Substitutions in an antibody Fv against a UPF0033 domain-containing protein

The target is a UPF0033 domain-containing protein from Eubacteriales: MIDARGLSCPQPVLLIKSAVEKTHESQYTLLTDNMPCVENVCRFAKSAGYEAEYKKQNEEEFLVTLTRK

The starting Fv, numbered sequentially along its heavy (H:) and light (L:) chains, with target residues left unprefixed: VH: EVQLVQSGAEVKKPGSSVKVSCKASGYTFTYYWMHWVRQAPGQGLEWIGEIESSYDKTNYNQKFKDRATLTVDKSTSTAYMELSSLRSEDTAVYYCARHFGDEELGEEKFIWGQGTLVTVSS VL: DIQMTQSPSSVSASVGDRVTITCKASQGIIFFLAWYQQKPGKSPKLLIYAADNLQSGVPSRFSDSGSGTDFTLTISSLQPEDFATYFCQQLYRSPYTFGGGTKVEIK

Here is the predicted structure of the unmutated complex.
Amino acid sequence: MIDARGLSCPQPVLLIKSAVEKTHESQYTLLTDNMPCVENVCRFAKSAGYEAEYKKQNEEEFLVTLTRK
Amino acid sequence: EVQLVQSGAEVKKPGSSVKVSCKASGYTFTYYWMHWVRQAPGQGLEWIGEIESSYDKTNYNQKFKDRATLTVDKSTSTAYMELSSLRSEDTAVYYCARHFGDEELGEEKFIWGQGTLVTVSS
Amino acid sequence: DIQMTQSPSSVSASVGDRVTITCKASQGIIFFLAWYQQKPGKSPKLLIYAADNLQSGVPSRFSDSGSGTDFTLTISSLQPEDFATYFCQQLYRSPYTFGGGTKVEIK
Repeated sequence: MIDARGLSCPQPVLLIKSAVEKTHESQYTLLTDNMPCVENVCRFAKSAGYEAEYKKQNEEEFLVTLTRK
Repeated sequence: EVQLVQSGAEVKKPGSSVKVSCKASGYTFTYYWMHWVRQAPGQGLEWIGEIESSYDKTNYNQKFKDRATLTVDKSTSTAYMELSSLRSEDTAVYYCARHFGDEELGEEKFIWGQGTLVTVSS
Repeated sequence: DIQMTQSPSSVSASVGDRVTITCKASQGIIFFLAWYQQKPGKSPKLLIYAADNLQSGVPSRFSDSGSGTDFTLTISSLQPEDFATYFCQQLYRSPYTFGGGTKVEIK
């Protein structure tokens, strides 16, 4: 799981993009605390061949899950 | 073509405020944060803050938090930076910038406005 | 706040010389570093971001290295058009702070 809380956009995308390029796993999870970053990560996921879902963990936190298509 | 076009130069008195505009074109305005940076004459670059237009989220450099206000108008794709309680040390060129454009959409990765000179003199 | 310490503040060199510029971050920034070139009266221009990768359209004489806290920009063979001031910026955590700049003068 990538912890991206406290990061602005698009730093969470750069973290998960780096992870995808290095490990090539079928699933990644990312934790963020703002909706713009959720939307950014989901846009990246689609372009990178992943399905993306997010779940609001609490009032300020979102868990984004990327799963290879 | 992606462009950031800023408002013209301003001359201000100490204690007053200035509001600089930055009109964006050529990309989806709501997808990106707008950054504001300044540069005093002959000096380095100083990050002021950033704003995004979908949720009106802002982050400020703490140095400016009490005096800077960043806003956006989505209907005109325009960002604004207002700086209050101006001092002579605030004389600088103020830039807007959008980072991390999507090259697959034909967007330049980093775009800067042309700069707005704000001169604070008594 | 993450402070960026850039050195040297200026360098005077001849065409064809190798020039190196360093930035040190006060905290780890992984690879979230950008290098800019700025000419007098103009806005900064991106040369390199995510310090591991030469960006498309940047002349191959520009390269960077480093990760974590210590980063270096290298101009392998200085050209007349490389006269400019160079800045680093960390893009890891707000405030996204800049180095103090390095003025490169061509003899």

Every structure here is a prediction, and every verdict on binding is computed from those structures rather than measured.

The first candidate, H:W33L, is predicted to bind worse than the start. The tryptophan in CDR-H1 rests against target C9, and the smaller leucine may fill that space poorly. The variant cannot be placed reliably on the target, so its contacts are unknown.

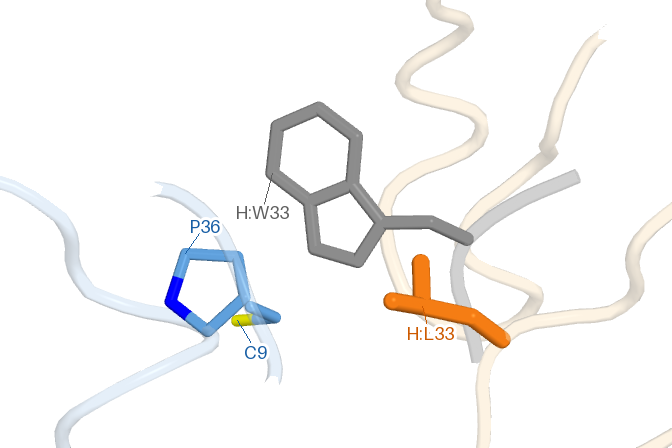
H:W33L near target C9 and P36, with the old side chain in gray, the new one in orange and target residues in blue. Throughout, dashed lines are the polar contacts of just the one model drawn; some don't hold up in repeat predictions, and the text doesn't count them.

For L:L91F, in CDR-L3, the predicted effect is positive. The leucine offers only a backbone hydrogen bond to Q11. Phenylalanine keeps that bond and also lies against Q11 and L14, so its broad ring probably covers surface that leucine leaves open. This becomes the best design so far.

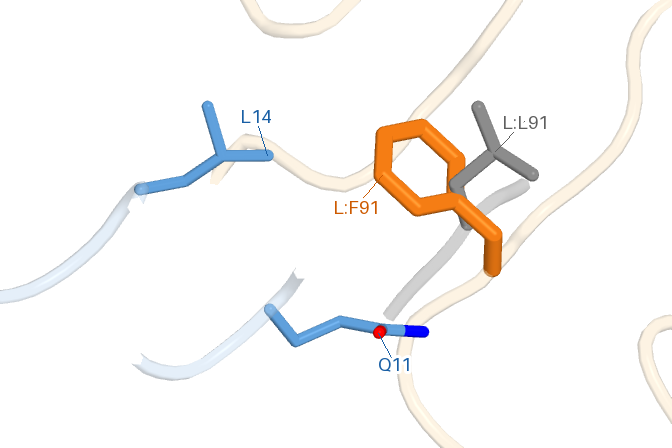
L:L91F with target Q11 and L14.

Added to that design, H:W33Y + L:F31L underperforms in silico. The tyrosine retains the tryptophan's contact with C9 but not S8, and H:N59 loses its hydrogen bond to S8. In CDR-L1, leucine gives up the phenylalanine's contacts with L14 and S18. Both side chains shrink, and either could be responsible.

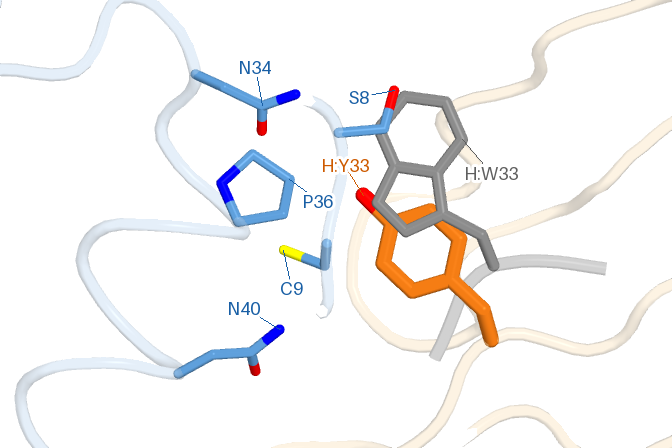
H:W33Y with target S8, C9, N34, P36 and N40.

H:G101Y, in CDR-H3, leaves predicted binding about the same and is not kept. Glycine has no lasting contact with the target, whereas tyrosine meets P10, V13, K17 and F44, and H:Y31 gains a hydrogen bond to E39. The contacts do not explain why these additions bring no benefit.

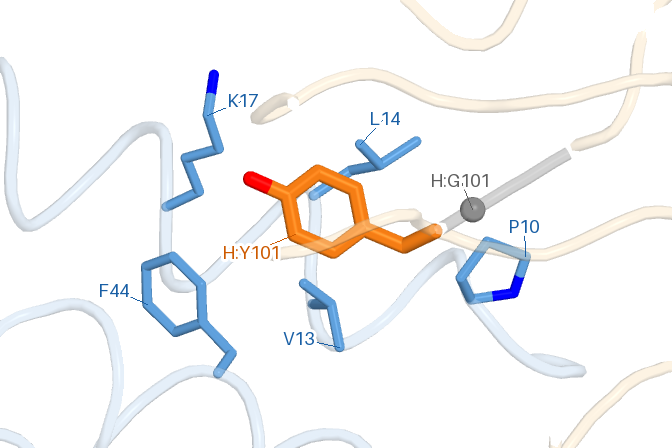
H:G101Y with target P10, V13, L14, K17 and F44, the old binder overlaid on the new pose.

H:E103A, in the same loop, is computed to be neutral and is set aside. The glutamate has no steady partner in this pose, so removing its charge presumably costs little. Alanine reaches V13, but a methyl group offers little surface to bury.

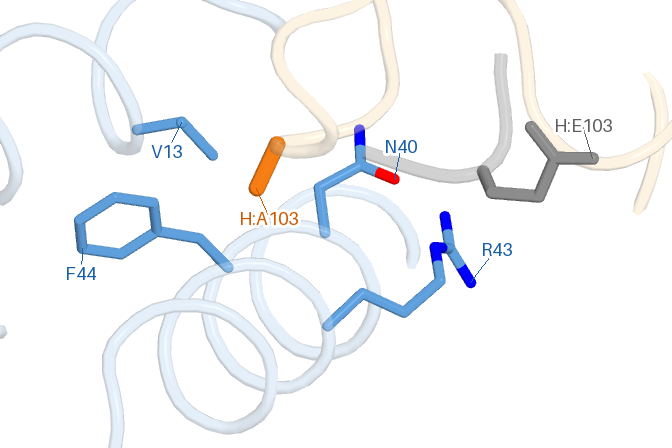
H:E103A with target V13, N40, R43 and F44, the old binder overlaid on the new pose.

The candidate H:F29Y + H:G101Y is expected to be a stronger binder, and both substitutions enter the best design so far. The Fv shifts on the target. In CDR-H1, H:Y29 lies against R43, where phenylalanine had no stable contact. H:Y101 meets V13, N40, R43 and F44, hydrogen bonding to S47 and, through backbone, to N40 and R43. H:Y31 moves from R43 to M35, P36 and E39, while H:Y55 leaves M35 and P36. Since H:G101Y alone is neutral, the added hydroxyl at H:29 appears to matter, though it may need H:Y101 alongside it.

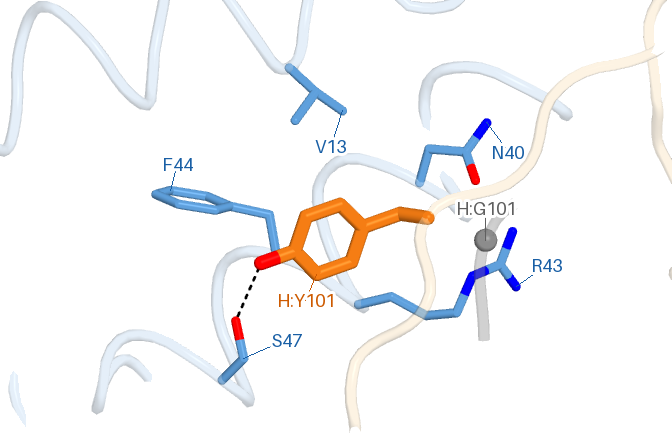
H:G101Y with target V13, N40, R43, F44 and S47, the old binder overlaid on the new pose.

H:Y29N is predicted to bind far worse. Asparagine loses the contact with R43, and the pose changes: H:Y55 returns to M35 and P36, while H:W33 loses S8 and its hydrogen bond to N34. Neither phenylalanine's ring nor asparagine's short polar group matches tyrosine, which suggests that ring and hydroxyl together support the better pose.

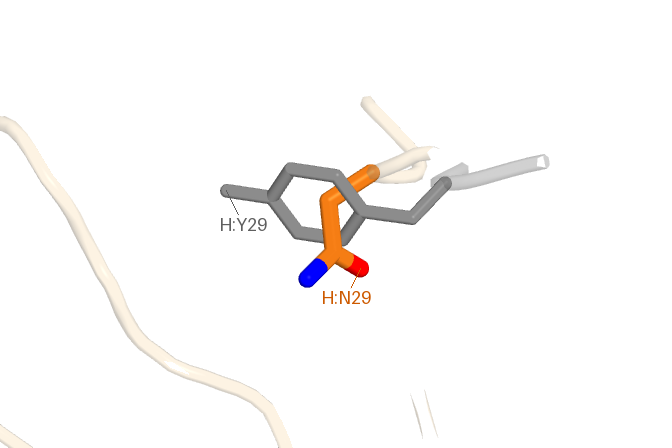
H:Y29N, the old binder overlaid on the new pose, with no target residue near enough to draw.

In CDR-H2, H:E52I is computed to be unfavorable. Glutamate touches N34 and P36, and isoleucine keeps only P36. Hydrogen bonds also disappear from H:W33 to N34, H:E50 to S8 and H:K57 to the D33 backbone. A branched, nonpolar side chain probably unsettles this polar network.

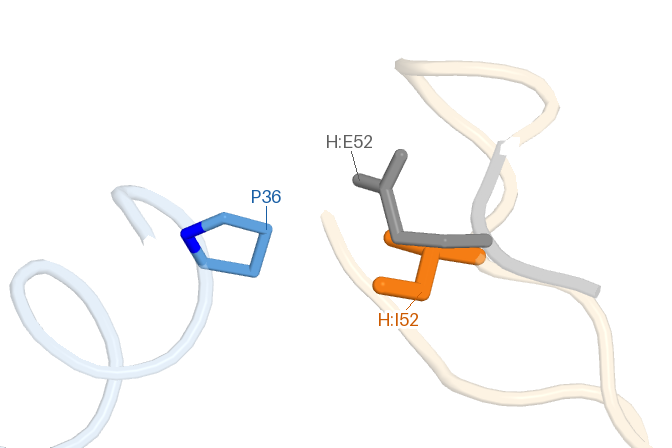
H:E52I with target P36, the old binder overlaid on the new pose.

H:F100Y makes no appreciable difference in silico and is not carried forward. Either ring only grazes N40, so the extra hydroxyl seems to find no useful partner at this CDR-H3 position.

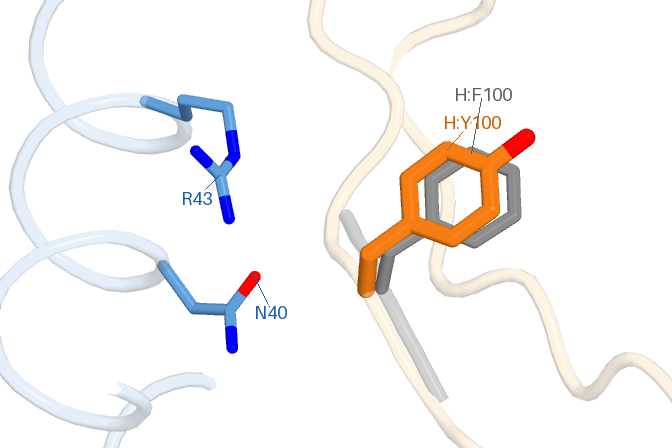
H:F100Y with target N40 and R43.

With H:E103D, the predicted effect is negative. In the current pose the glutamate forms a salt bridge with K46. Aspartate, one methylene shorter, rests against R43 without such a bridge, suggesting that the charge needs reach to be useful. The earlier neutral alanine is consistent with this, because that pose had no bridge to lose.

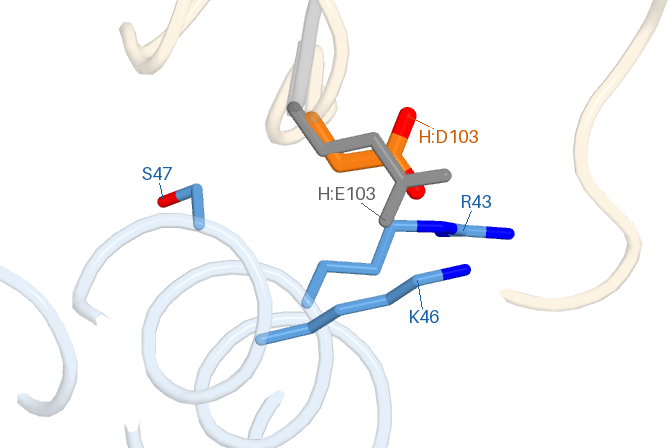
H:E103D with target R43, K46 and S47.

H:H99L, at the start of CDR-H3, underperforms in silico. Histidine fits against C9, P10 and N40 and hydrogen bonds to N40, while leucine retains only P10. H:Y101 also loses its backbone bond to N40. New links from H:E108 to N40 and R43 apparently cannot make up for the missing polar ring.

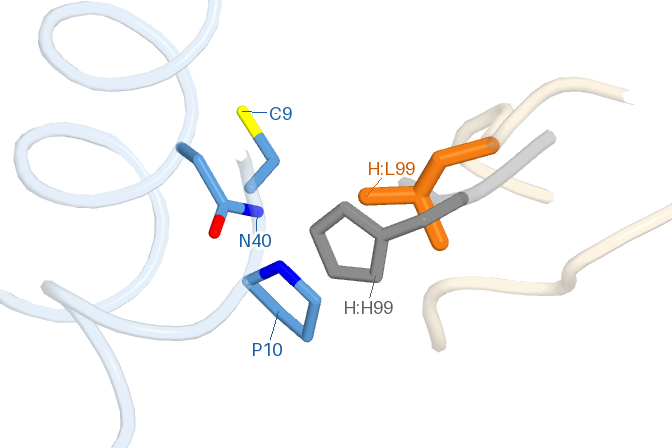
H:H99L with target C9, P10 and N40.

The H:S54P candidate is expected to be a much weaker binder. This CDR-H2 serine only brushes M35, and proline makes no steady contact, so the direct loss is small. Proline restricts the backbone and may distort the loop, which would fit H:E52 leaving N34 and H:K57 losing its bond to the D33 backbone.

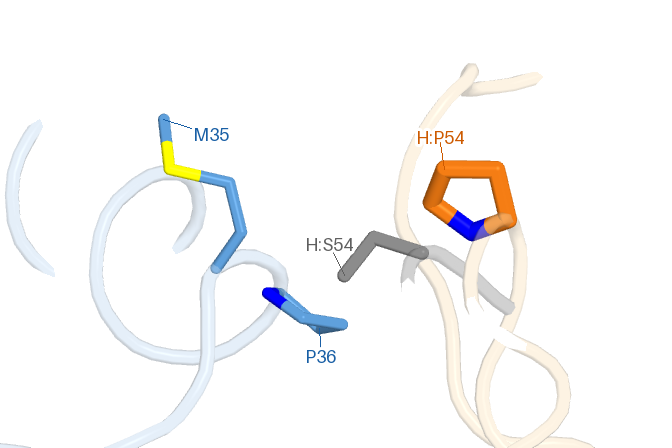
H:S54P with target M35 and P36.

H:E103Y + H:E108Y, both in CDR-H3, is predicted to bind worse. H:Y103 lies against R43 and K46, replacing the K46 salt bridge with a hydrogen bond. H:Y108 keeps the glutamate's contacts with P10 and V13 and adds C9 and a hydrogen bond to N40, but H:E52 and H:K57 lose their hold on N34 and D33. Lost charge pairing or crowding could be the cause, and neither substitution can be singled out.

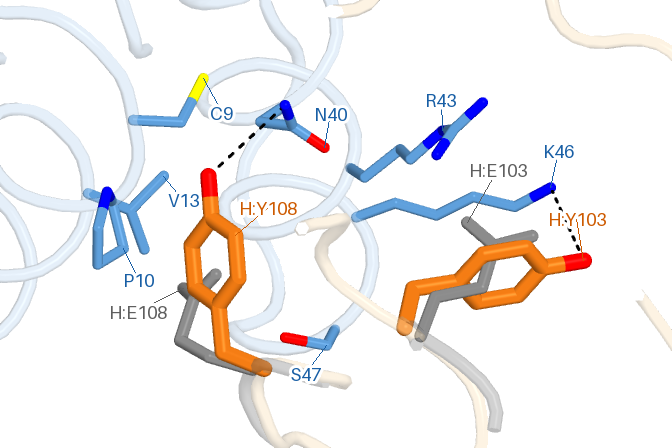
H:E103Y + H:E108Y with target C9, P10, V13, N40, R43, K46 and S47.

L:F32L is computed to be unfavorable. The CDR-L1 phenylalanine spans Q11, L14 and L15 on a target helix, while leucine reaches only L14. Both side chains are hydrophobic, so the breadth of the ring is probably what counts.

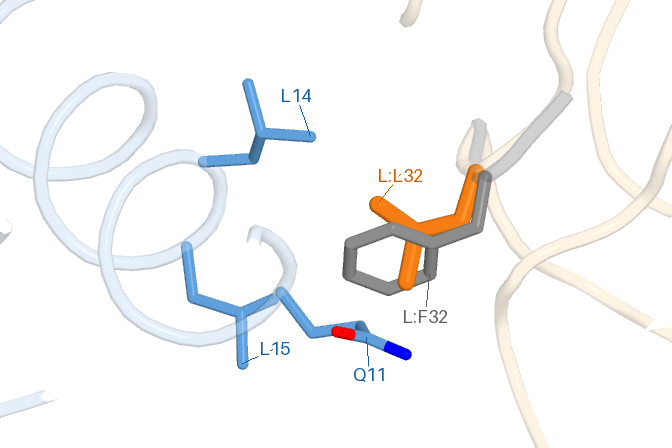
L:F32L with target Q11, L14 and L15.

The predicted effect of H:W33T is negative. Tryptophan now covers S8, C9, N34 and P36 and hydrogen bonds to N34. Threonine offers only a bond to the C9 backbone, and the Fv shifts, taking H:Y29 off R43. Together with the leucine result, this points to a need for a large ring against these target loops.

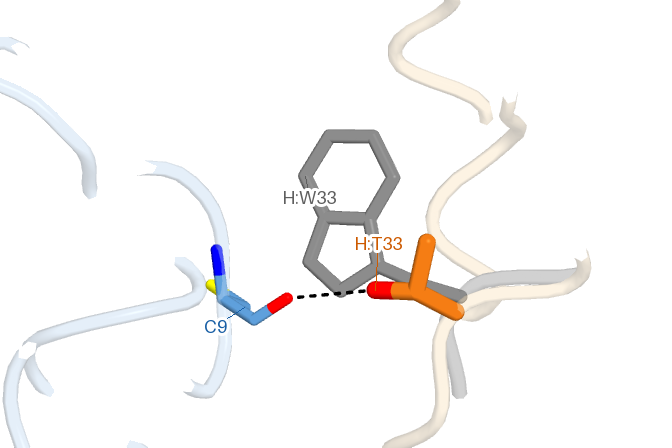
H:W33T with target C9, the old binder overlaid on the new pose.

H:H35T + H:H99L underperforms by a wide margin in silico. H:L99 again keeps only P10, and threonine in CDR-H1 loses the histidine's faint contact with C9. The pair fares worse than H:H99L alone, suggesting that H:H35 matters more than its contact implies, perhaps by supporting neighboring side chains.

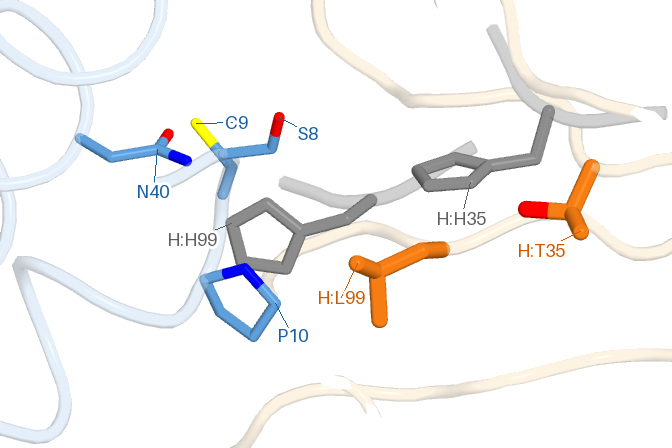
H:H35T + H:H99L with target S8, C9, P10 and N40.

H:E108A outperforms the best design so far in silico and is kept. Glutamate sits against nonpolar P10 and V13, whereas alanine only skims P10. H:T28 gains hydrogen bonds to R43 and H:Y29 reaches E39, although H:W33 and H:H99 lose C9. Removing a charge from a hydrophobic patch may lower the cost of shedding water, and the smaller side chain may let CDR-H1 settle closer.

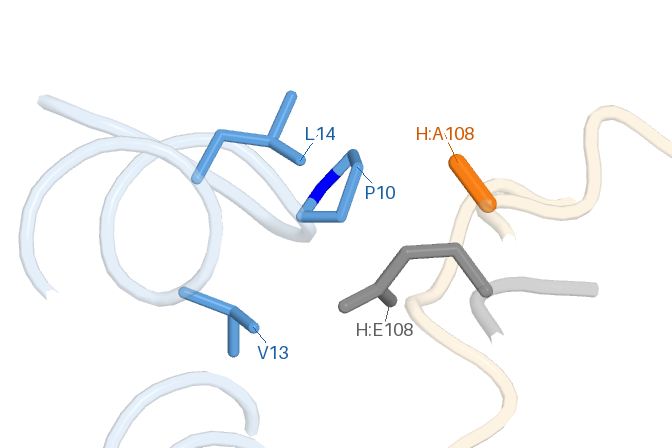
H:E108A with target P10, V13 and L14.

The overall best design carries H:F29Y + H:G101Y + H:E108A + L:L91F. Its interface is modelled with confidence, and it is predicted to bind far better than the start.

Its sequence is: VH: EVQLVQSGAEVKKPGSSVKVSCKASGYTYTYYWMHWVRQAPGQGLEWIGEIESSYDKTNYNQKFKDRATLTVDKSTSTAYMELSSLRSEDTAVYYCARHFYDEELGEAKFIWGQGTLVTVSS VL: DIQMTQSPSSVSASVGDRVTITCKASQGIIFFLAWYQQKPGKSPKLLIYAADNLQSGVPSRFSDSGSGTDFTLTISSLQPEDFATYFCQQFYRSPYTFGGGTKVEIK

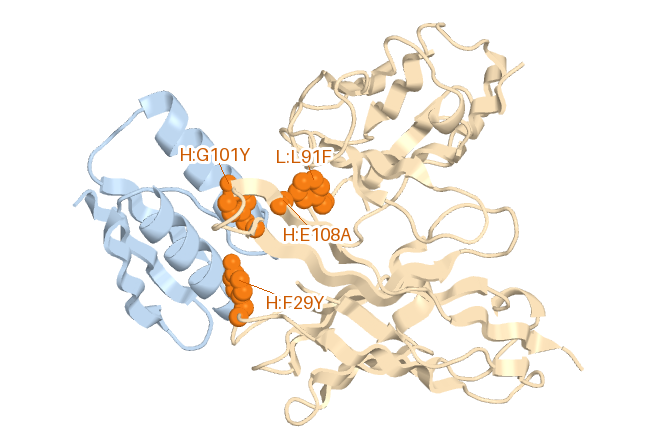
The final complex, with the target in pale blue, the binder in pale orange and side chains that differ from the start as orange spheres.

Against this target, the predictions favor aromatic rings along the helix bearing Q11, L14 and L15, notably L:F32 and L:F91, with L:F31 and L:Y49 also meeting L14. On the helix bearing E39, N40 and R43, they favor tyrosine at H:29, accompanied by H:Y101, which links that helix to V13, L14 and K17. Around S8, N34 and P36, they favor the large ring of H:W33 and polar H:E52, with hydrogen bonds from H:E50, H:K57 and L:Y96 nearby.

Charge appears useful where it has a partner: glutamate at H:103 pairs with K46, or with R43 in the final model, while H:108 does best small and uncharged beside P10. The predictions also favor keeping histidine at H:99, and probably at H:35. They argue against shrinking the contacting rings, swapping H:E52 or H:H99 for aliphatic residues, and placing proline at H:54. Extra contacts alone do not ensure better predicted binding.